The binder covers a mixed stretch of surface on a putative phosphatase from Frankia, where helices bearing aromatic and aliphatic side chains meet loops rich in glycine, serine and aspartate. It is a 72-residue minibinder that reaches this surface mainly through its second and third helices and the loop between them. Every structure and binding effect described here is a computer prediction, not a measurement.

Target sequence: MTSAVAESGGARTPAAVLFDMDGLLVDTERLWTRAQEDLAAHLGGVFTPEIKAALMGRGPDTALHLMLSLLGVDGSRFDEAARFVMGRIVELFAAPGAIVARPGAVDLLDALAAQGVPLALVSSSARVLMDHVLGAVGAARFQVSVAGDEVVHGKPDPEPYLRASRLLAAPPARCVVLEDSASGATAGLAAGCVTVLVPSTPRPPDVPADAVVPSLADVTPAWLAALVDRRTPREG

Starting binder sequence: DDDDRLLRSIDDPDDRAFVRFLFAFFDILFKFMVGDFNPNDDDDDEKRDIYERQRRGWRRFVRRELEEYRRR

Computed backbone of the complex, before any changes:
Amino acid sequence: MTSAVAESGGARTPAAVLFDMDGLLVDTERLWTRAQEDLAAHLGGVFTPEIKAALMGRGPDTALHLMLSLLGVDGSRFDEAARFVMGRIVELFAAPGAIVARPGAVDLLDALAAQGVPLALVSSSARVLMDHVLGAVGAARFQVSVAGDEVVHGKPDPEPYLRASRLLAAPPARCVVLEDSASGATAGLAAGCVTVLVPSTPRPPDVPADAVVPSLADVTPAWLAALVDRRTPREG
Amino acid sequence: DDDDRLLRSIDDPDDRAFVRFLFAFFDILFKFMVGDFNPNDDDDDEKRDIYERQRRGWRRFVRRELEEYRRR
């Protein structure tokens, strides 16, 4: 047995990189906030900071009921309000210039593509929203996309990432998942992928990801390759 | 479980796709309004309970919207 360098060269490239969408590749939360503002205006009121604070921590059903109540609007308009928000968010995603890539996202996509690394986009958002994001960031950059309404079990279930891995013919153990969320990172880990957490909030989720970095600007193909090799080291 | 019952009760694939769309809408809204949760974290048990209660209310809306969708 030799004690010489066991590796014959640099780290291997990942078999694929699987990108989360919302809060990772693009900043979409502000579009959802604007949809809520537009809903309030539609109902004849204003989405004030006080209303926003009152809705925090409440689920969509309770929050819509509460918003109607705080605006003095009859609760019988719940279905109208829900329909409005769903329609409005699609319009907002479709607006020119609305989709803004997060810092470092496009550079990383291009750097990975330059090394021939297959890319997937995997989102809990519906296909109609994902297609607008693909149009804005360049659909040709991604060989595969998996939308939230195209799976039976969404994140944190591994199905979305396993599907992306299968469609790319890339074994999960050689894939990297880039995620901002606890549920998404859990999905990546459950799929058997190397999972990197890139938080979108100051307090990162407490998930046992393989790595945590503050921004996609801190991610390079070489660094990802090293992570994959660490998870699946060469024998001997 | 109750989502799976609803989806399995629907024969038309366009109707099933519509229902899945409404569920995806709920999931991303829940993330932005309540926050994400880790199913393996004890602190996330409260968010899981909120999720299930909100999903029950949302399923009633989904059933109403499916009826409206079928009329179109």

Each mutant is made from the incumbent, the best design so far, and its swaps are kept only if it beats that design. All swaps are in the binder.

What follows from p.Phe26Ile/p.Val34Phe in the second helix, where Phe26 rests on target Pro60 and Val34 on target Gly57 and Arg58? The mutant is disfavored by the calculation. Ile26 only grazes target Met86, Phe34 shifts onto target Gly59 and Pro60, and binder Asp36 loses two hydrogen bonds to the target backbone. The bulkier residue 34 may disturb the adjoining loop, but the two effects cannot be separated.

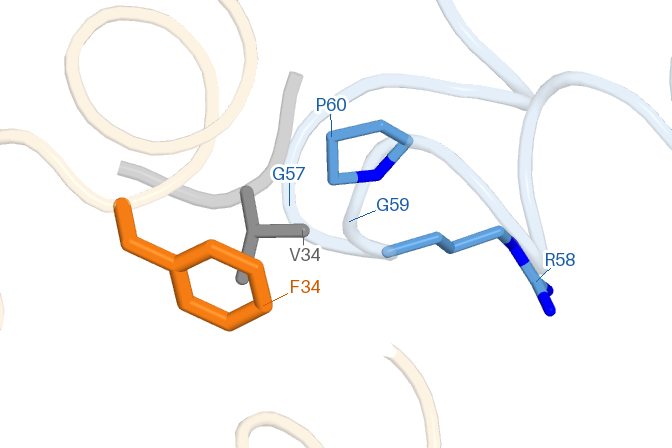
The p.Val34Phe swap beside target Gly57, Arg58, Gly59 and Pro60, with the old side chain gray, the new one orange and the target blue. The close-ups each come from a single predicted structure, whose polar contacts are dashed; the text counts only contacts that most of the models share.

Binder Asp36, in the loop, lies against target Ser181 to Ser183, hydrogen-bonding to the backbone of Ala182 and Ser183 and to the Ser183 side chain. How does p.Asp36His fare? It is inferior by the score. His36 barely reaches target Ser181. A compact carboxylate is well suited to accepting bonds from backbone amides and a hydroxyl, an arrangement the imidazole ring probably cannot reproduce.

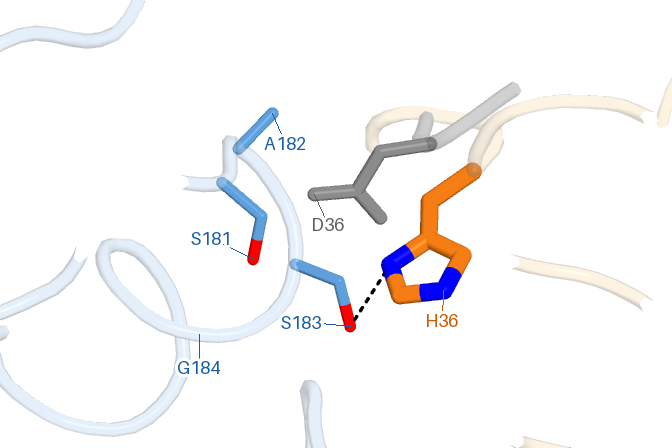
The p.Asp36His swap beside target Ser181, Ala182, Ser183 and Gly184.

What about p.Val34Gly/p.Pro39Asp, given that Val34 touches target Gly57 and Arg58, and the loop residue Pro39 touches target Pro156 and Thr186? The calculation is indifferent, and the incumbent stays. Gly34 just brushes target Gly57, and Asp39 target Asp206, while binder Lys31 gains a salt bridge to target Asp20. Either the lost packing matters little or gains elsewhere offset it.

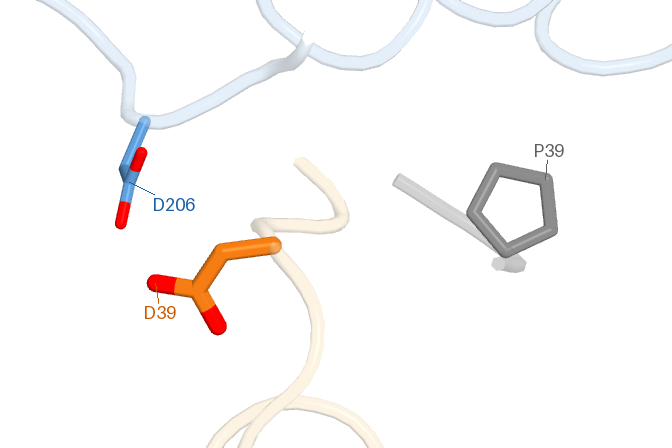
The p.Pro39Asp swap near target Asp206, with the old binder overlaid on the new pose.

Phe26 meets target Pro60, and binder Phe32 lies on target Glu29 and Trp32. Where does p.Phe26Arg/p.Phe32Trp lead? The calculation disfavors the pair. The new tryptophan extends its packing to target Asp22 and Gly23, but Arg26 finds no lasting partner and binder Asp36 loses its bonds to target Ser183. Those losses may outweigh the broader ring contact, though neither swap is tested alone.

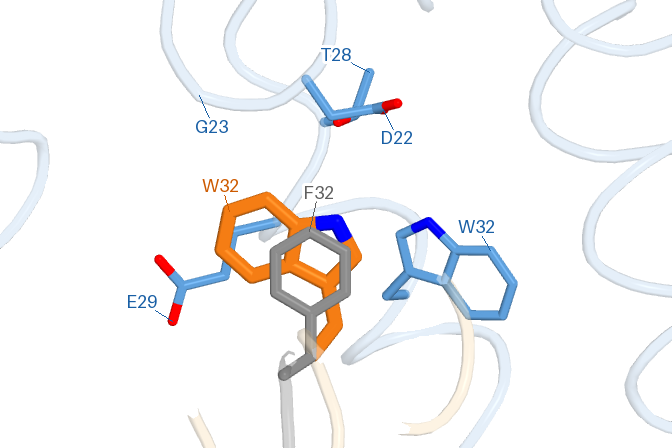
The p.Phe32Trp swap among target Asp22, Gly23, Thr28, Glu29 and Trp32.

How does the design respond to p.Val34Pro/p.Phe61Arg? Val34 sits by target Gly57 and Arg58, while Phe61, in the third helix, nestles among target Phe78, Asp79, Ala82 and Met86. This mutant is far inferior by the score, and no reliable binding pose emerges. Proline could distort the second helix, and arginine puts a charge into a largely nonpolar patch. Either could be responsible.

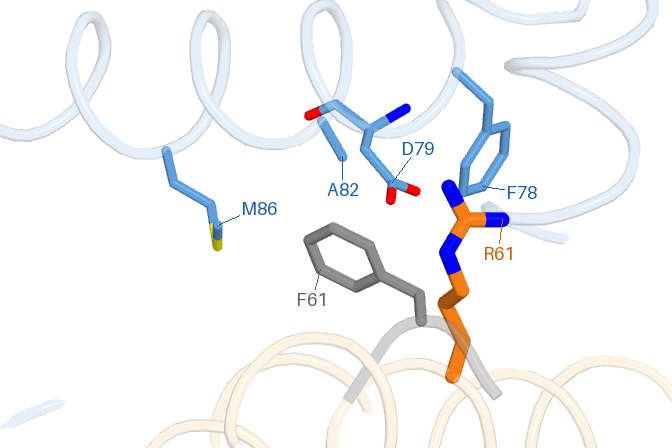
The p.Phe61Arg swap, overlaid on the incumbent's pose, with target Phe78, Asp79, Ala82 and Met86.

Ala24, in the second helix, tucks its methyl group against target Ala126, Gly148 and Asp149. What does p.Ala24Gly do? It is disfavored by the calculation. Gly24 makes only glancing contact with target Ser124. The methyl probably fills a small space, and glycine also tends to make a helix less stable.

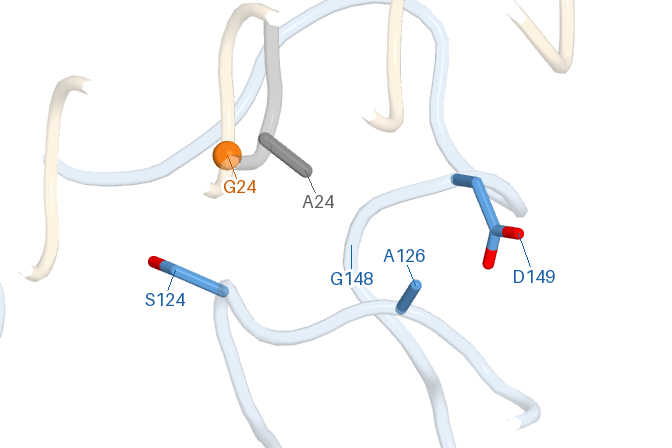
The p.Ala24Gly swap near target Ser124, Ala126, Gly148 and Asp149.

What comes of p.Arg20His/p.Ile50Val, when Arg20 leans on target Asp149 and Ile50, in the third helix, skims target Gly57 and Gly59? The score is about level, so neither swap is kept. His20 retains target Asp149, adds Val152 and hydrogen-bonds to the Val151 backbone, while Val50 settles against target Arg58. Additional contacts evidently need not improve a design.

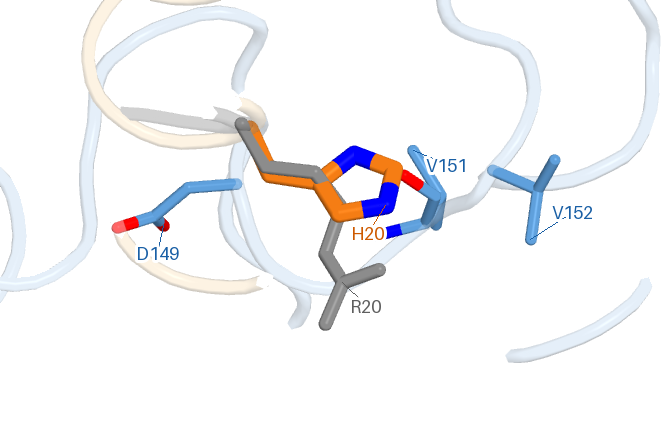
The p.Arg20His swap beside target Asp149, Val151 and Val152.

What happens with p.Asp36Leu, at the aspartate that hydrogen-bonds to target Ala182 and Ser183? The calculation strongly disfavors it and cannot place the binder with confidence. Leucine resembles aspartate in shape, but its side chain accepts no hydrogen bonds. Together with the histidine result, this suggests that the site needs a small polar acceptor.

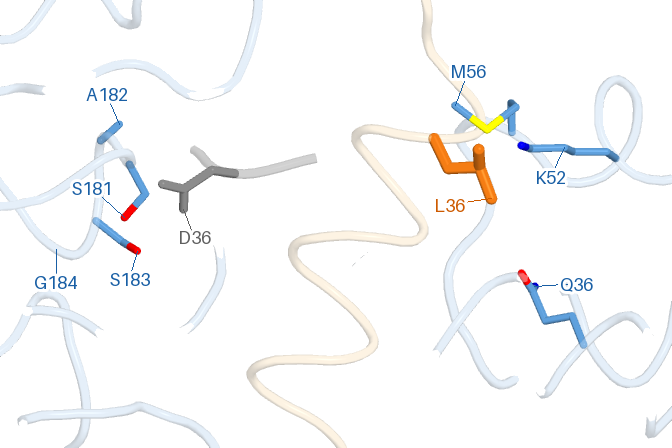
The p.Asp36Leu swap, overlaid on the incumbent's pose, with target Met56 and Ser181 to Gly184.

Arg64, in the third helix, forms a salt bridge with target Asp79. How does p.Arg64Gln compare? It is far inferior by the score. Gln64 hardly touches the aspartate, and binder Leu29 loses contact with target Trp32. Glutamine is shorter and uncharged, so the likely cost is an ion pair that helps hold this helix in place.

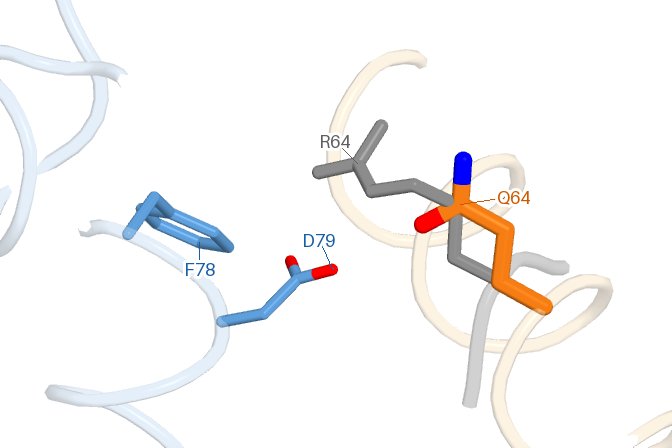
The p.Arg64Gln swap beside target Phe78 and Asp79.

Met33, late in the second helix, touches target Ala63 and shares a backbone-to-backbone hydrogen bond with target Gly57. What is the effect of p.Met33Gln? The mutant is favored by the calculation and becomes the incumbent. Gln33 keeps the Gly57 bond and adds one to the backbone of target Arg58. An amide of about methionine's length seems better matched to this loop's available backbone groups.

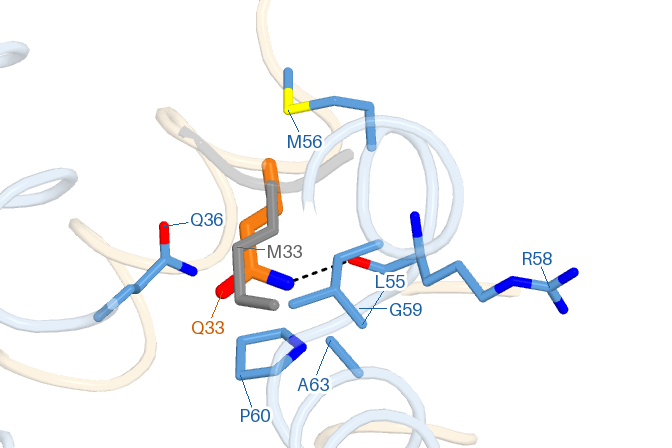
The p.Met33Gln swap among target Gln36, Leu55, Met56, Arg58, Pro60 and Ala63.

What of p.Gln54Asn in the third helix? Gln54 lies against target Gly59, Asp61 and Thr62, bonding to the backbone of the last two and to the Thr62 side chain. The mutant is superior by the score, and Asn54 joins Gln33 in the incumbent. The same hydrogen bonds persist, while the packing shifts from target Thr62 to Pro60. The contacts alone explain little, but a shorter side chain may give up less flexibility to make the same bonds.

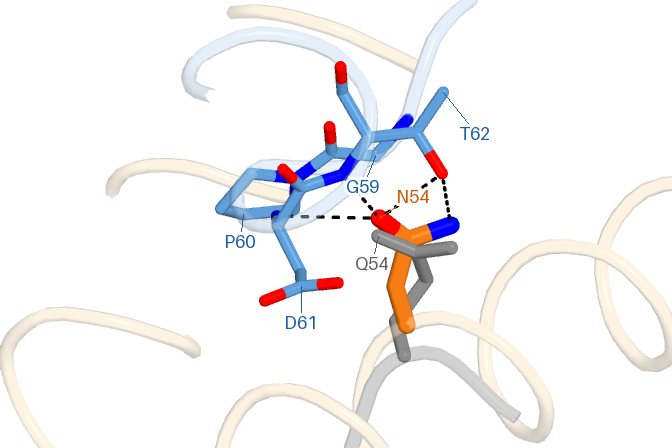
The p.Gln54Asn swap beside target Gly59, Pro60, Asp61 and Thr62.

Ile50 has only slight contact with target Gly57 and Gly59. Where does p.Ile50Glu leave the design? It is heavily disfavored by the calculation, with no dependable pose. Such light contacts do not account for so large a drop. Since valine was tolerated in a double mutant, the position may need to stay nonpolar, perhaps to support the binder's own fold.

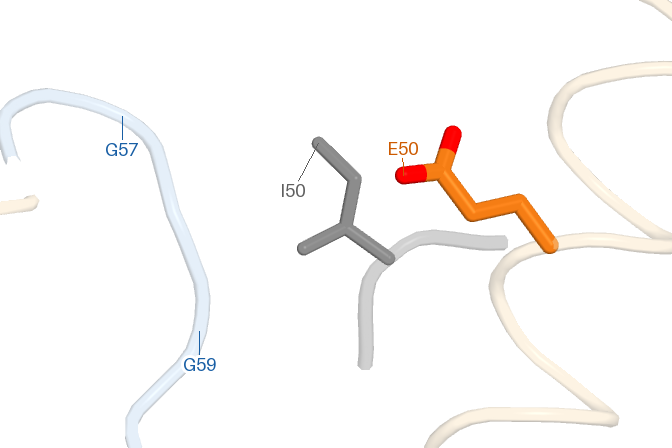
The p.Ile50Glu swap, overlaid on the incumbent's pose, with target Gly57 and Gly59.

In the incumbent, Phe25 sits among target Trp32, Met86, Ile89 and Leu129, and Phe26 meets target Pro60. How does p.Phe25Lys/p.Phe26Met perform? By the score it is much inferior, and the binder's placement becomes uncertain. Burying a lysine in that hydrophobic pocket is a plausible cause, although the loss of the neighboring ring may contribute.

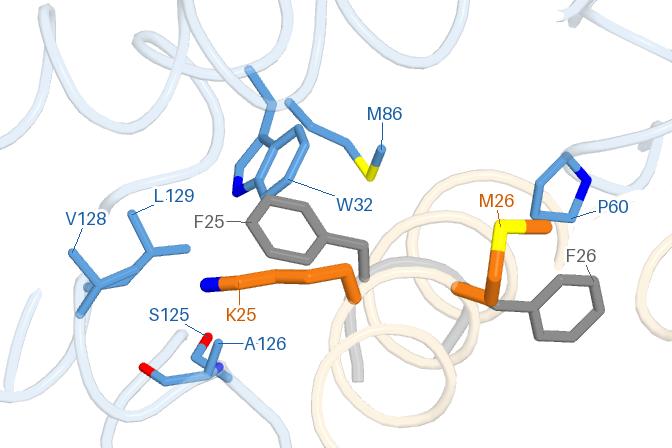
The p.Phe25Lys/p.Phe26Met swaps, overlaid on the incumbent's pose, with target Trp32, Pro60, Met86 and Leu129.

The loop residue Asn38 now only grazes target Thr186. What does p.Asn38Gly change? The calculation sees essentially no difference, and the incumbent keeps its asparagine. Gly38 makes no consistent contact with the target, which suggests that the side chain contributes little in this design.

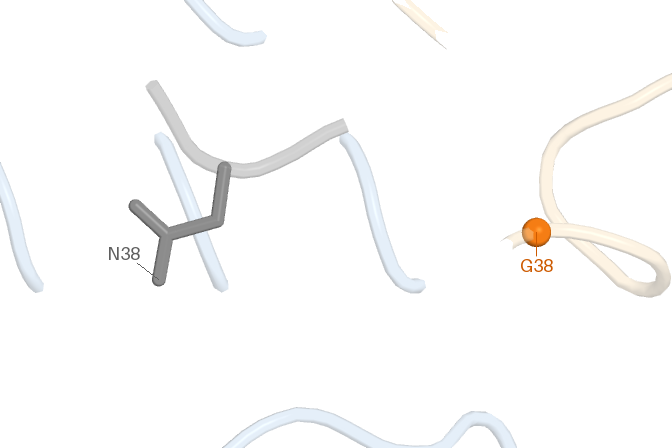
The p.Asn38Gly swap, with the old binder overlaid on the new pose and no target residue close enough to draw.

Binder Gly57, in the third helix, just brushes target Asp61. What results from p.Gly57Asn? The mutant is far inferior by the score and yields no trustworthy pose. The faint original contact cannot explain this. Possibly the helix passes so close to the target that an asparagine has no room.

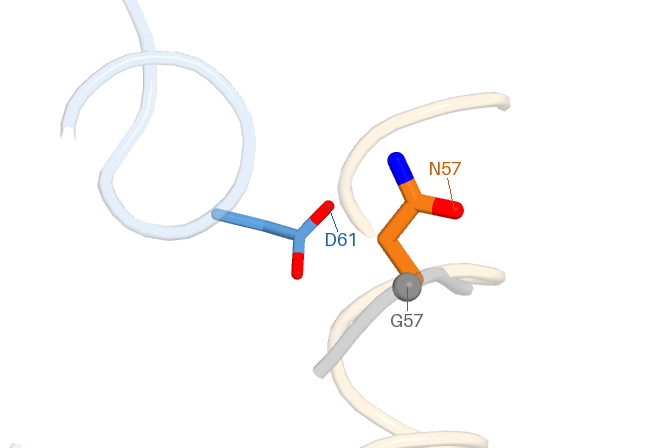
The p.Gly57Asn swap, overlaid on the incumbent's pose, with target Asp61.

How does p.Leu29Trp/p.Lys31Arg turn out? In the second helix, Leu29 contacts target Trp32 and Pro60, while Lys31 pairs with target Asp20 and Asp180 and bonds to the Asp22 backbone. The calculation favors this mutant, and both swaps pass into the incumbent. Trp29 keeps the old partners and also reaches target Leu64 and Val85. Arg31 retains Asp180 and Asp22 but not Asp20, and binder Gln33 gains bonds to target Gln36 and the Leu55 backbone. Fuller occupation of the nonpolar pocket is a reasonable explanation, but the credit belongs to the pair.

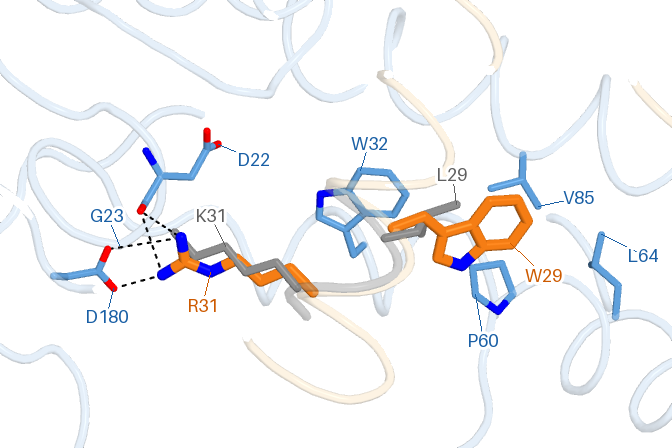
The p.Leu29Trp/p.Lys31Arg swaps among target Asp22, Trp32, Pro60, Leu64, Val85 and Asp180.

Phe26 still rests on target Pro60. What does p.Phe26Leu bring? It is inferior by the score, so phenylalanine stays. Leu26 has no stable target contact, and binder Trp29 and Phe30 also lose their hold on target Pro60. Aromatic rings stack well on proline, and this one may also brace its neighbors. That reading fits the earlier double mutants with isoleucine, arginine and methionine here.

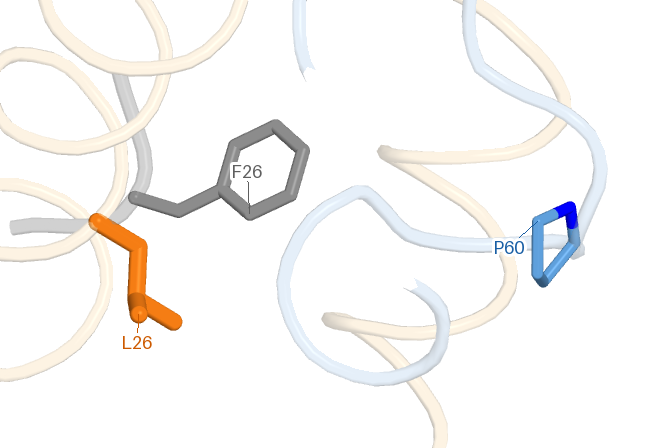
The p.Phe26Leu swap beside target Pro60.

The best design overall carries p.Leu29Trp/p.Lys31Arg/p.Met33Gln/p.Gln54Asn. It is far superior to the start by the score, and its interface is predicted with confidence.

Final binder sequence: DDDDRLLRSIDDPDDRAFVRFLFAFFDIWFRFQVGDFNPNDDDDDEKRDIYERNRRGWRRFVRRELEEYRRR

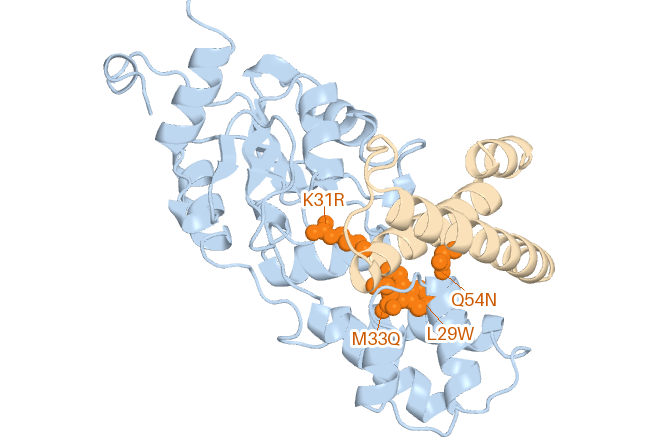
The whole final complex, with the target pale blue, the binder pale orange and the side chains that differ from the start as orange spheres.

The predictions favor an aromatic core on this target. Binder Phe25 and Trp29 fill the nonpolar surface around target Trp32, Val85 and Met86, Phe26 and Phe30 cover target Pro60, and Phe61 lies by target Phe78 and Ala82. Trp29 and Phe30 are less certain requirements, since the first arrived with Arg31 and the second was never varied.

Around that core, the calculation prefers well-fitted polar groups: glutamine at binder position 33 for the backbone of target Leu55 and Arg58, asparagine at 54 for target Asp61 and Thr62, and aspartate at 36 for target Ala182 and Ser183. Positive charges at binder positions 31 and 64 complement target Asp180 and Asp79. Alanine at 24 and glycine at 57 are best retained, whereas binder positions 20, 38 and 39 appear more forgiving.

The changes to avoid, by these predictions, are giving up the ring at 26, the carboxylate at 36 or the charge at 64, and placing glutamate at 50. Charges at 25 or 61 and proline at 34 are also suspect, though each was tried only alongside another swap.